Scientist: Which surface does the binder cover on this target, a winged helix-turn-helix transcriptional regulator from Pseudomonas?

The target: MSLNVPEHEIACDGVRCALKATPCRLLQLLLENAEQIVSRRTIYKTIWGYDFDPGTKIIEVQVHYLRGVLAGLKSAFEIRTHRGKGISLQSSVR

The starting minibinder: MSKKEEKILYSIAATIIDLQETIPDNKLLIKALKKLRKEVKKIVKSKSKLSAAFLKDLKSAIDAIEEIIDFAKKHPHAHFPPNQ

Co-folded model of the target and the binder:
């Protein structure tokens, strides 16, 4: 799986899909920290420039979008929600 | 949750994101988001039997729409997300 951030494009096994800009930035952050939990505070700071967690549901909107994209690509990666801790991008392979 | 329900949630999420990214005028963005909120509320109030997970996620989407509207009202000259 590869991400072309300037083109807002994801590719998996020769299948390519355009991404909306905001979820593309979120996916980039998760890929840079693959297999690690990224906190909600880090996501808000990196993606939207907030110095605090506003307690909003906007991250969940991005995650629902990205899960649909990854499922459509039959990606070996999945986005996992860790209640109270944050979000990770992890391989489906054990 | 069914594949049909999953496709509906994906479409709502994609629409929210698309509206934020393509409508630069916050007054127009608020108007479009209010229209989407109304459509999502119709689904929540439908007589159809909805899975508990789907209903929870629909309500979460309504909350997210309201948060974006509130931000756009408070920051009439700023785009949400502000770091585009």
């Amino acid at each position: 799986m590869s991400l072309n951030v300037p083109e807002h494009e994801i590719a998996c096994d020769g299948v390519r899909c355009a991404l909306k800009a905001t979820p593309c930035r979120l996916l980039q952050l998760l890929l840079e920290n693959a297999e690690q939990i990224v906190s909600r505070r880090t996501i808000y700071k990196t993606i939207w420039g907030y110095d605090f967690d506003p307690g909003t549901k906007i991250i969940e909107v991005q995650v629902h979008y990205l899960r649909g994209v990854l499922a459509g690509l039959k990606s070996a990666f999945e986005i996992r929600t860790h209640r109270g801790k944050g979000i990770s991008l992890q391989s489906s392979v054990r | 949750m069914s594949k049909k329900e999953e496709k509906i949630l994906y479409s709502i999420a994609a629409t929210i994101i698309d509206l934020q990214e393509t409508i630069p005028d916050n007054k127009l963005l608020i108007k479009a988001l209010k229209k989407l909120r109304k459509e999502v509320k119709k689904i929540v109030k439908s007589k159809s039997k909805l899975s508990a997970a789907f209903l929870k996620d629909l309500k979460s989407a309504i909350d997210a729409i309201e948060e974006i509207i509130d931000f756009a009202k408070k920051h009439p000259h700023a785009h949400f997300p502000p770091n585009q």

Colleague: Its first helix lies across target residues K20 to P23 and the helical face around V61 and Y65. Its third helix meets the target's Y50 and T56 to I58. All structures and binding effects here come from prediction, with no laboratory measurement behind them.

Scientist: Take A to L at position 13 with D to Q at 57. The alanine sits against the target's H64 and Y65, and the aspartate grazes H64.

Colleague: Predicted affinity decreases, so the start remains the running best. L13 keeps H64 but trades Y65 for V61, while Q57 still only grazes H64. Leucine may fit poorly, though neither mutation is isolated.

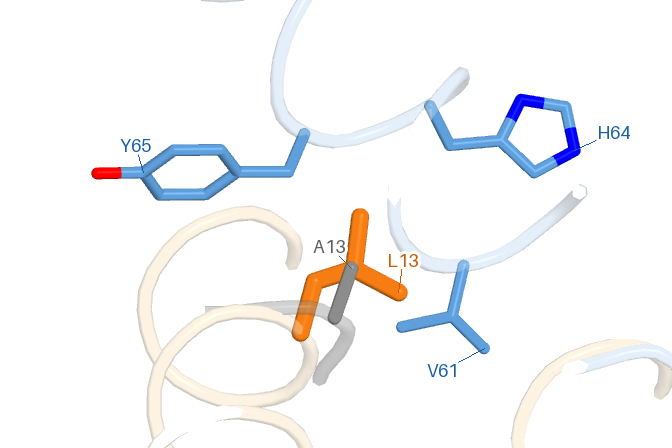
A13L near target V61, H64 and Y65, with the old side chain gray, the new one orange and target residues blue. In every panel, a dashed line is a polar contact in that particular model; the discussion ignores those that don't recur across predictions.

Scientist: What about E to L at position 21? That glutamate touches target K20 and hydrogen-bonds to the backbone of target A21 and T22, and to T22 itself.

Colleague: It is strongly disfavored by the calculation, and no reliable binding arrangement emerges. Leucine cannot accept those hydrogen bonds, which probably anchor the first helix.

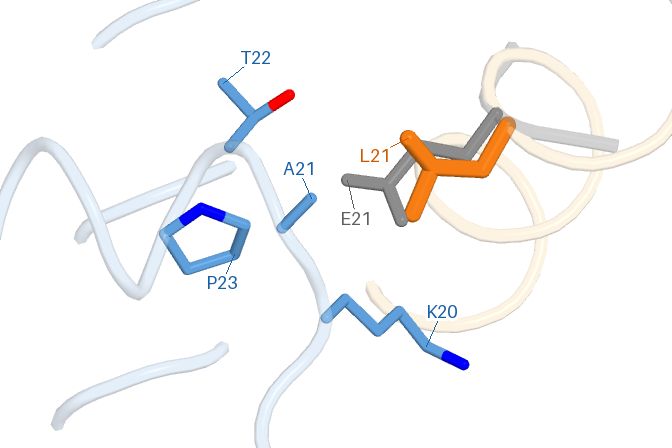
E21L laid onto the earlier pose, near target K20, A21, T22 and P23.

Scientist: And E to Y at 21, with E to N at 67? The binder's E67 rests on target T56 and hydrogen-bonds to the K57 backbone.

Colleague: The mutant scores far below the running best and cannot be placed with confidence. Both replacements are polar, but plausibly lack the charge and geometry those backbone bonds need. Their effects can't be separated.

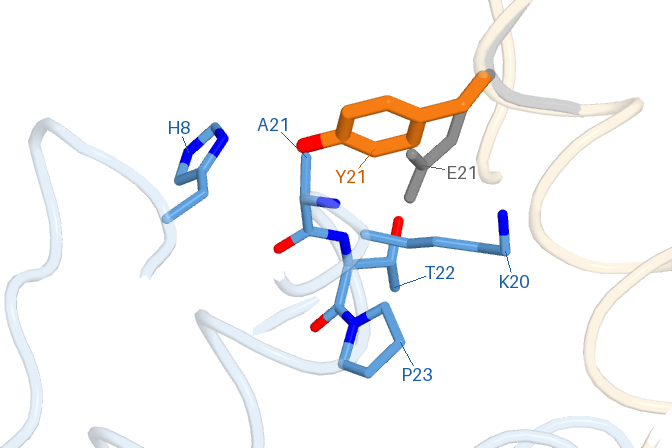
E21Y laid onto the earlier pose, near target H8, K20, A21, T22 and P23.

Scientist: Suppose A to L at position 14, which touches target Y65, joins E to M at 67, the glutamate bonded to K57.

Colleague: That is predicted to weaken binding. The binder sits differently, with L14 on target V61 and M67 on F52 and P54. Added bulk or the lost hydrogen bond could explain the shift.

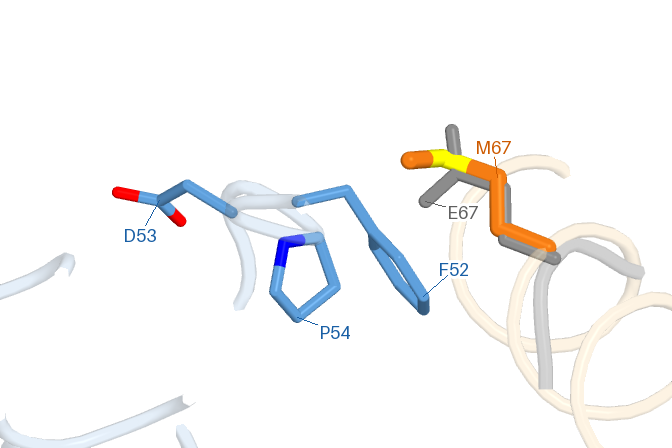
E67M near target F52, D53 and P54, with the old binder laid onto the new pose.

Scientist: How does A to K at position 13 fare, where alanine meets target H64 and Y65?

Colleague: Predicted affinity decreases sharply, and the placement becomes uncertain. A long, charged side chain likely has too little room against those rings.

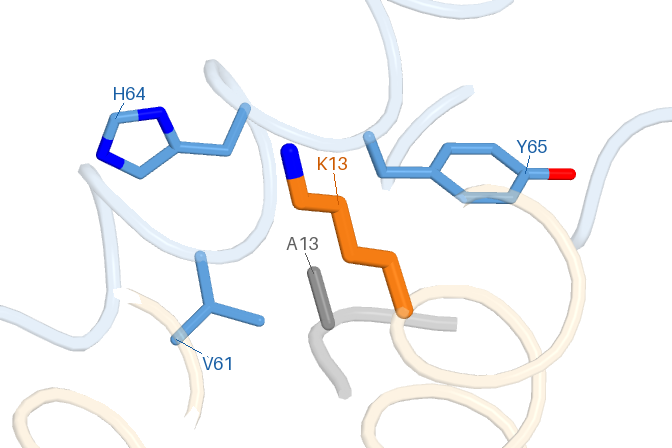
A13K near target V61, H64 and Y65.

Scientist: The binder's A64 lies against target K57. What does A to W do there?

Colleague: It is predicted to impair binding severely, leaving no dependable complex. Tryptophan is probably too large where the third helix approaches the target.

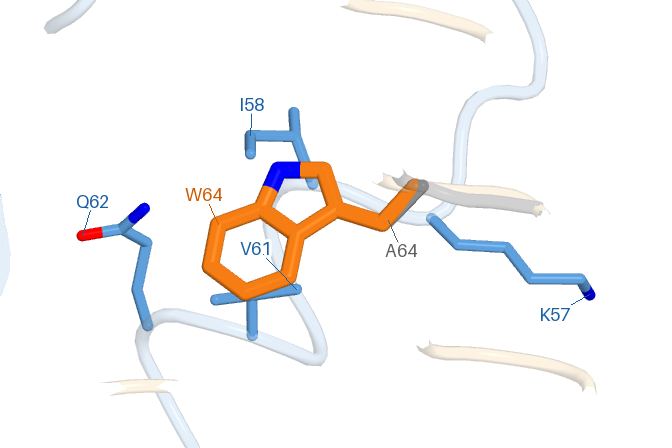
A64W laid onto the earlier pose, near target K57, I58, V61 and Q62.

Scientist: Consider Y to L at position 10 with P to F at 82. The tyrosine covers target Y65, G68 and V69, and the proline brushes W48.

Colleague: Predicted affinity is essentially unchanged, and the running best stays. L10 holds only Y65, F82 skims W48 and Y50, and the binder's F71 gains target F52. Losses and gains may cancel.

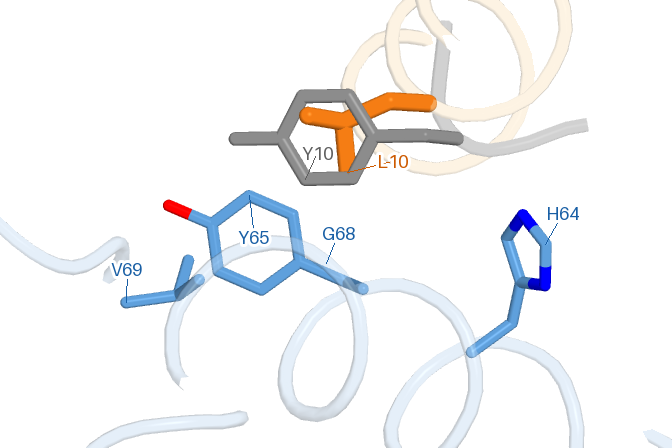
Y10L near target H64, Y65, G68 and V69.

Scientist: What of A to G at position 64, beside target K57, with F to R at 80, which leans on target Y50?

Colleague: This mutant is heavily disfavored by the calculation. G64 hardly reaches K57, and R80 finds no lasting partner. Both give up nonpolar contact, and glycine may also loosen the helix.

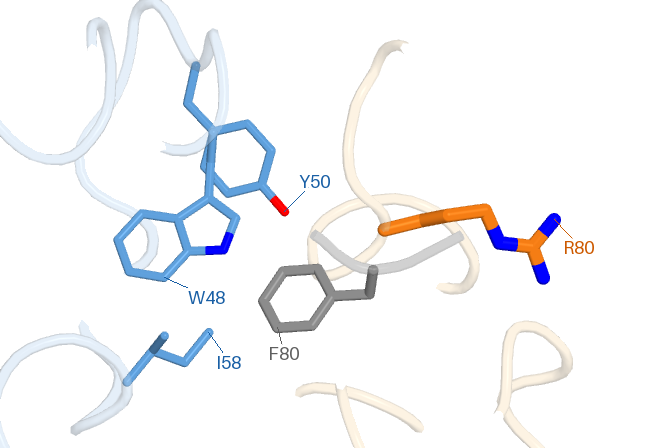
F80R near target W48, Y50 and I58.

Scientist: And I to K at position 68 with P to I at 81? The isoleucine contacts target I58, and the proline just reaches W48.

Colleague: It scores well below the running best, with no trustworthy placement. A charge beside nonpolar I58 could be costly, but so could changing the loop's proline.

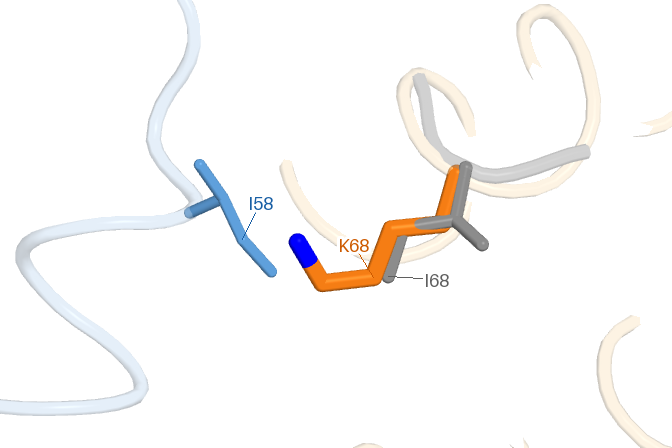
I68K laid onto the earlier pose, near target I58.

Scientist: The binder's D18 forms a salt bridge with target K20. What happens with D to W?

Colleague: Predicted affinity increases, making this the running best. W18 lies against K20, perhaps using its ring to cover the lysine's hydrocarbon stem. Binder L9 and D57 gain target H64, and P82 gains Y50. However, binder E21 loses a hydrogen bond to T22, I68 leaves I58, and F71 leaves Y50, so the contacts explain the gain only partly.

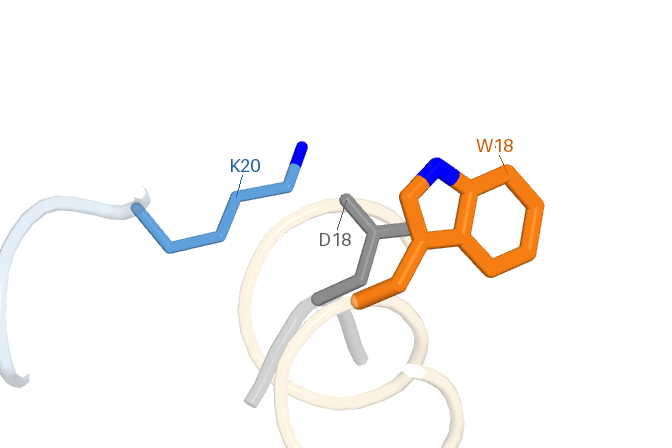
D18W beside target K20.

Scientist: On that background, take L to S at position 9 and Q to M at 20. The leucine touches target H64, and the glutamine barely reaches I58.

Colleague: The pair is predicted to strengthen binding greatly, and both join W18 in the running best. S9 hydrogen-bonds to H64, M20 settles on I58, and binder E21 regains its bond to T22, although Y10 and A13 shed some contacts. Serine plausibly suits the polar histidine and methionine the greasy isoleucine, but neither can take sole credit.

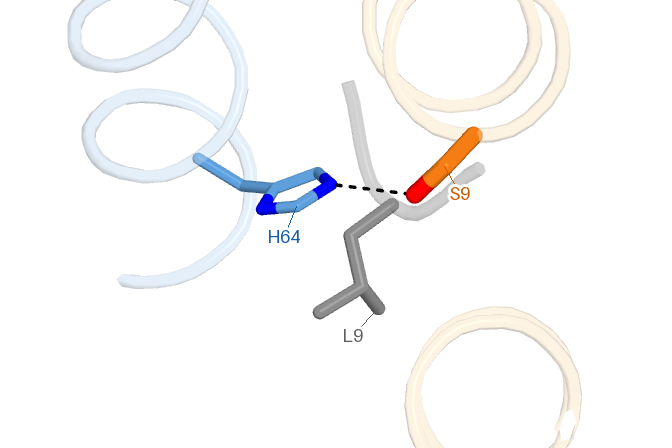
L9S beside target H64.

Scientist: What about E to T at position 67? The glutamate now lies along target T56 and K57, still bonded to the K57 backbone.

Colleague: Predicted affinity decreases steeply, and no convincing complex forms. Threonine is likely too short to make that bond.

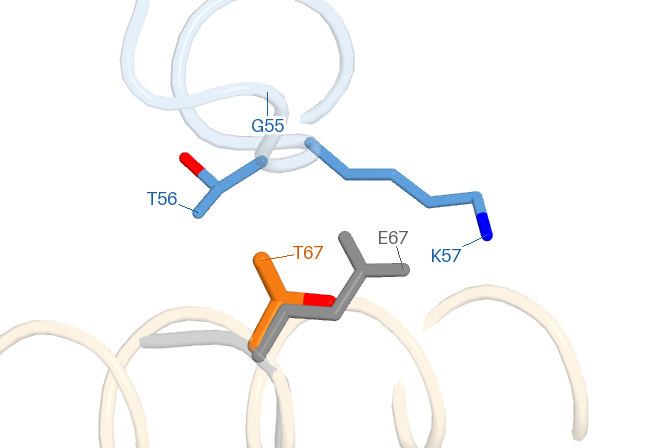
E67T laid onto the earlier pose, near target G55, T56 and K57.

Scientist: And that same mutation with W to D at position 18, replacing the ring on target K20?

Colleague: This also scores far below the running best, with its placement unresolved. E67T does that alone, so we learn little about aspartate.

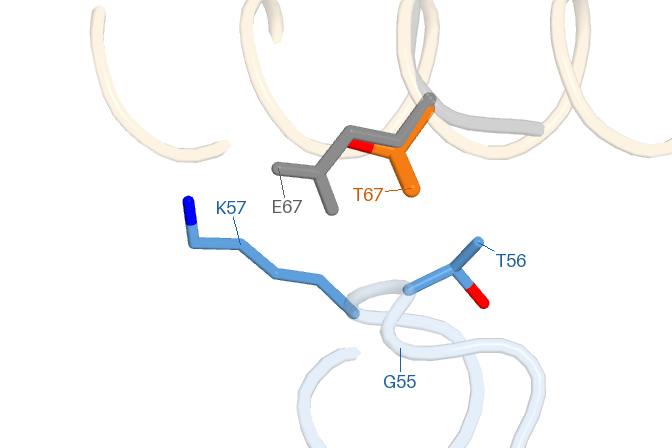
E67T, from the mutant with W18D, laid onto the earlier pose near target G55, T56 and K57.

Scientist: Or E to T at 67 with A to G at position 14, where alanine touches target Y65?

Colleague: The combination is predicted to impair binding greatly, again without a reliable arrangement. Glycine might destabilize the helix, but E67T masks any such effect.

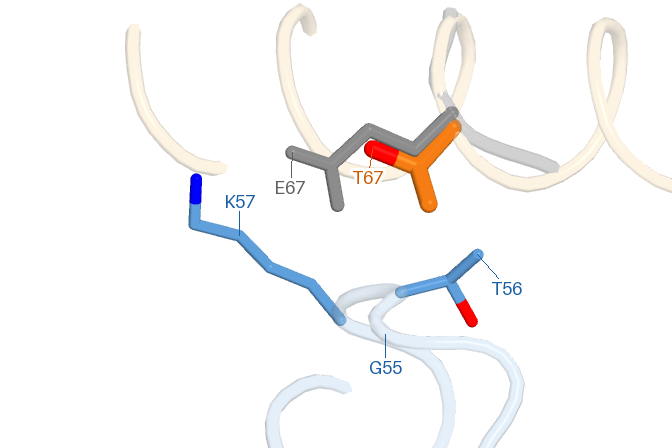
E67T, from the mutant with A14G, laid onto the earlier pose near target G55, T56 and K57.

Scientist: The binder's Y10 now rests on target H64 and G68. How does Y to T do?

Colleague: It is disfavored by the calculation. T10 only skims H64, Y65 and G68. Since the earlier leucine mutant held level, reach may matter more than aromaticity, though that mutant differed elsewhere too.

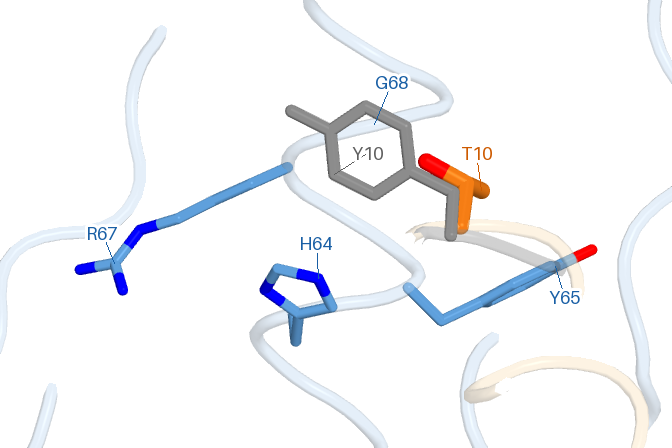
Y10T near target H64, Y65, R67 and G68.

Scientist: Take I to W at position 17 with F to V at 71. The isoleucine nestles among target K20, P23, V61, Q62 and Y65, and the phenylalanine spans Y50, F52, P54, T56 and I58.

Colleague: That is predicted to weaken binding substantially. W17 keeps V61 and Q62 but otherwise shifts to T22, W48 and I58, while binder M20 loses I58. V71 gives up T56 and I58. One side chain may be too large and the other too small, but they aren't tested separately.

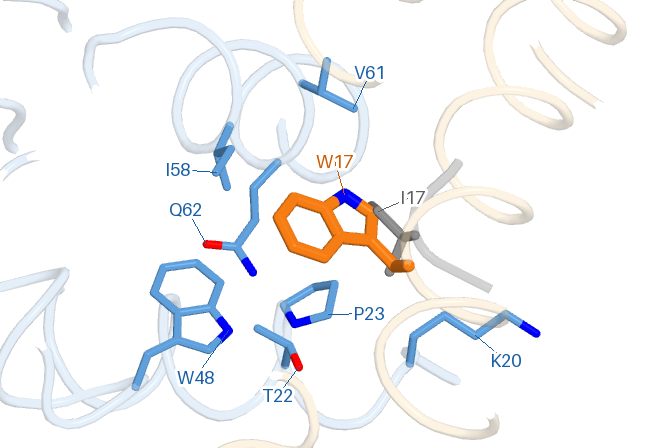
I17W near target K20, T22, P23, W48, I58, V61 and Q62.

Scientist: Which design is best overall?

Colleague: The one carrying D18W, L9S and Q20M. It scores far above the start, with a confidently predicted interface.

Its sequence: MSKKEEKISYSIAATIIWLMETIPDNKLLIKALKKLRKEVKKIVKSKSKLSAAFLKDLKSAIDAIEEIIDFAKKHPHAHFPPNQ

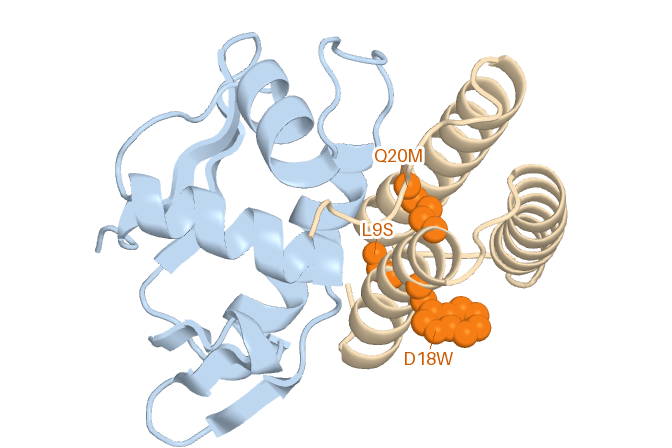
The final complex, with the target pale blue, the binder pale orange and side chains that differ from the start as orange spheres.

Scientist: So what does this target want from a binder?

Colleague: The predictions favor glutamates at binder positions 21 and 67, hydrogen-bonded to the target backbone at A21, T22 and K57. Between them, they favor nonpolar packing by I17, I68 and F71, though the evidence there comes from paired mutations. Tryptophan at 18 is favored over the salt bridge to target K20, and serine at 9 with methionine at 20 is favored as a pair. Position 10 appears to need a sizeable side chain, while alanine suits 13, 64 and probably 14. The binder's tail also meets target R25, W48 and Y50. The predictions argue against replacing either glutamate, crowding the alanine sites, or putting charge into the nonpolar contacts.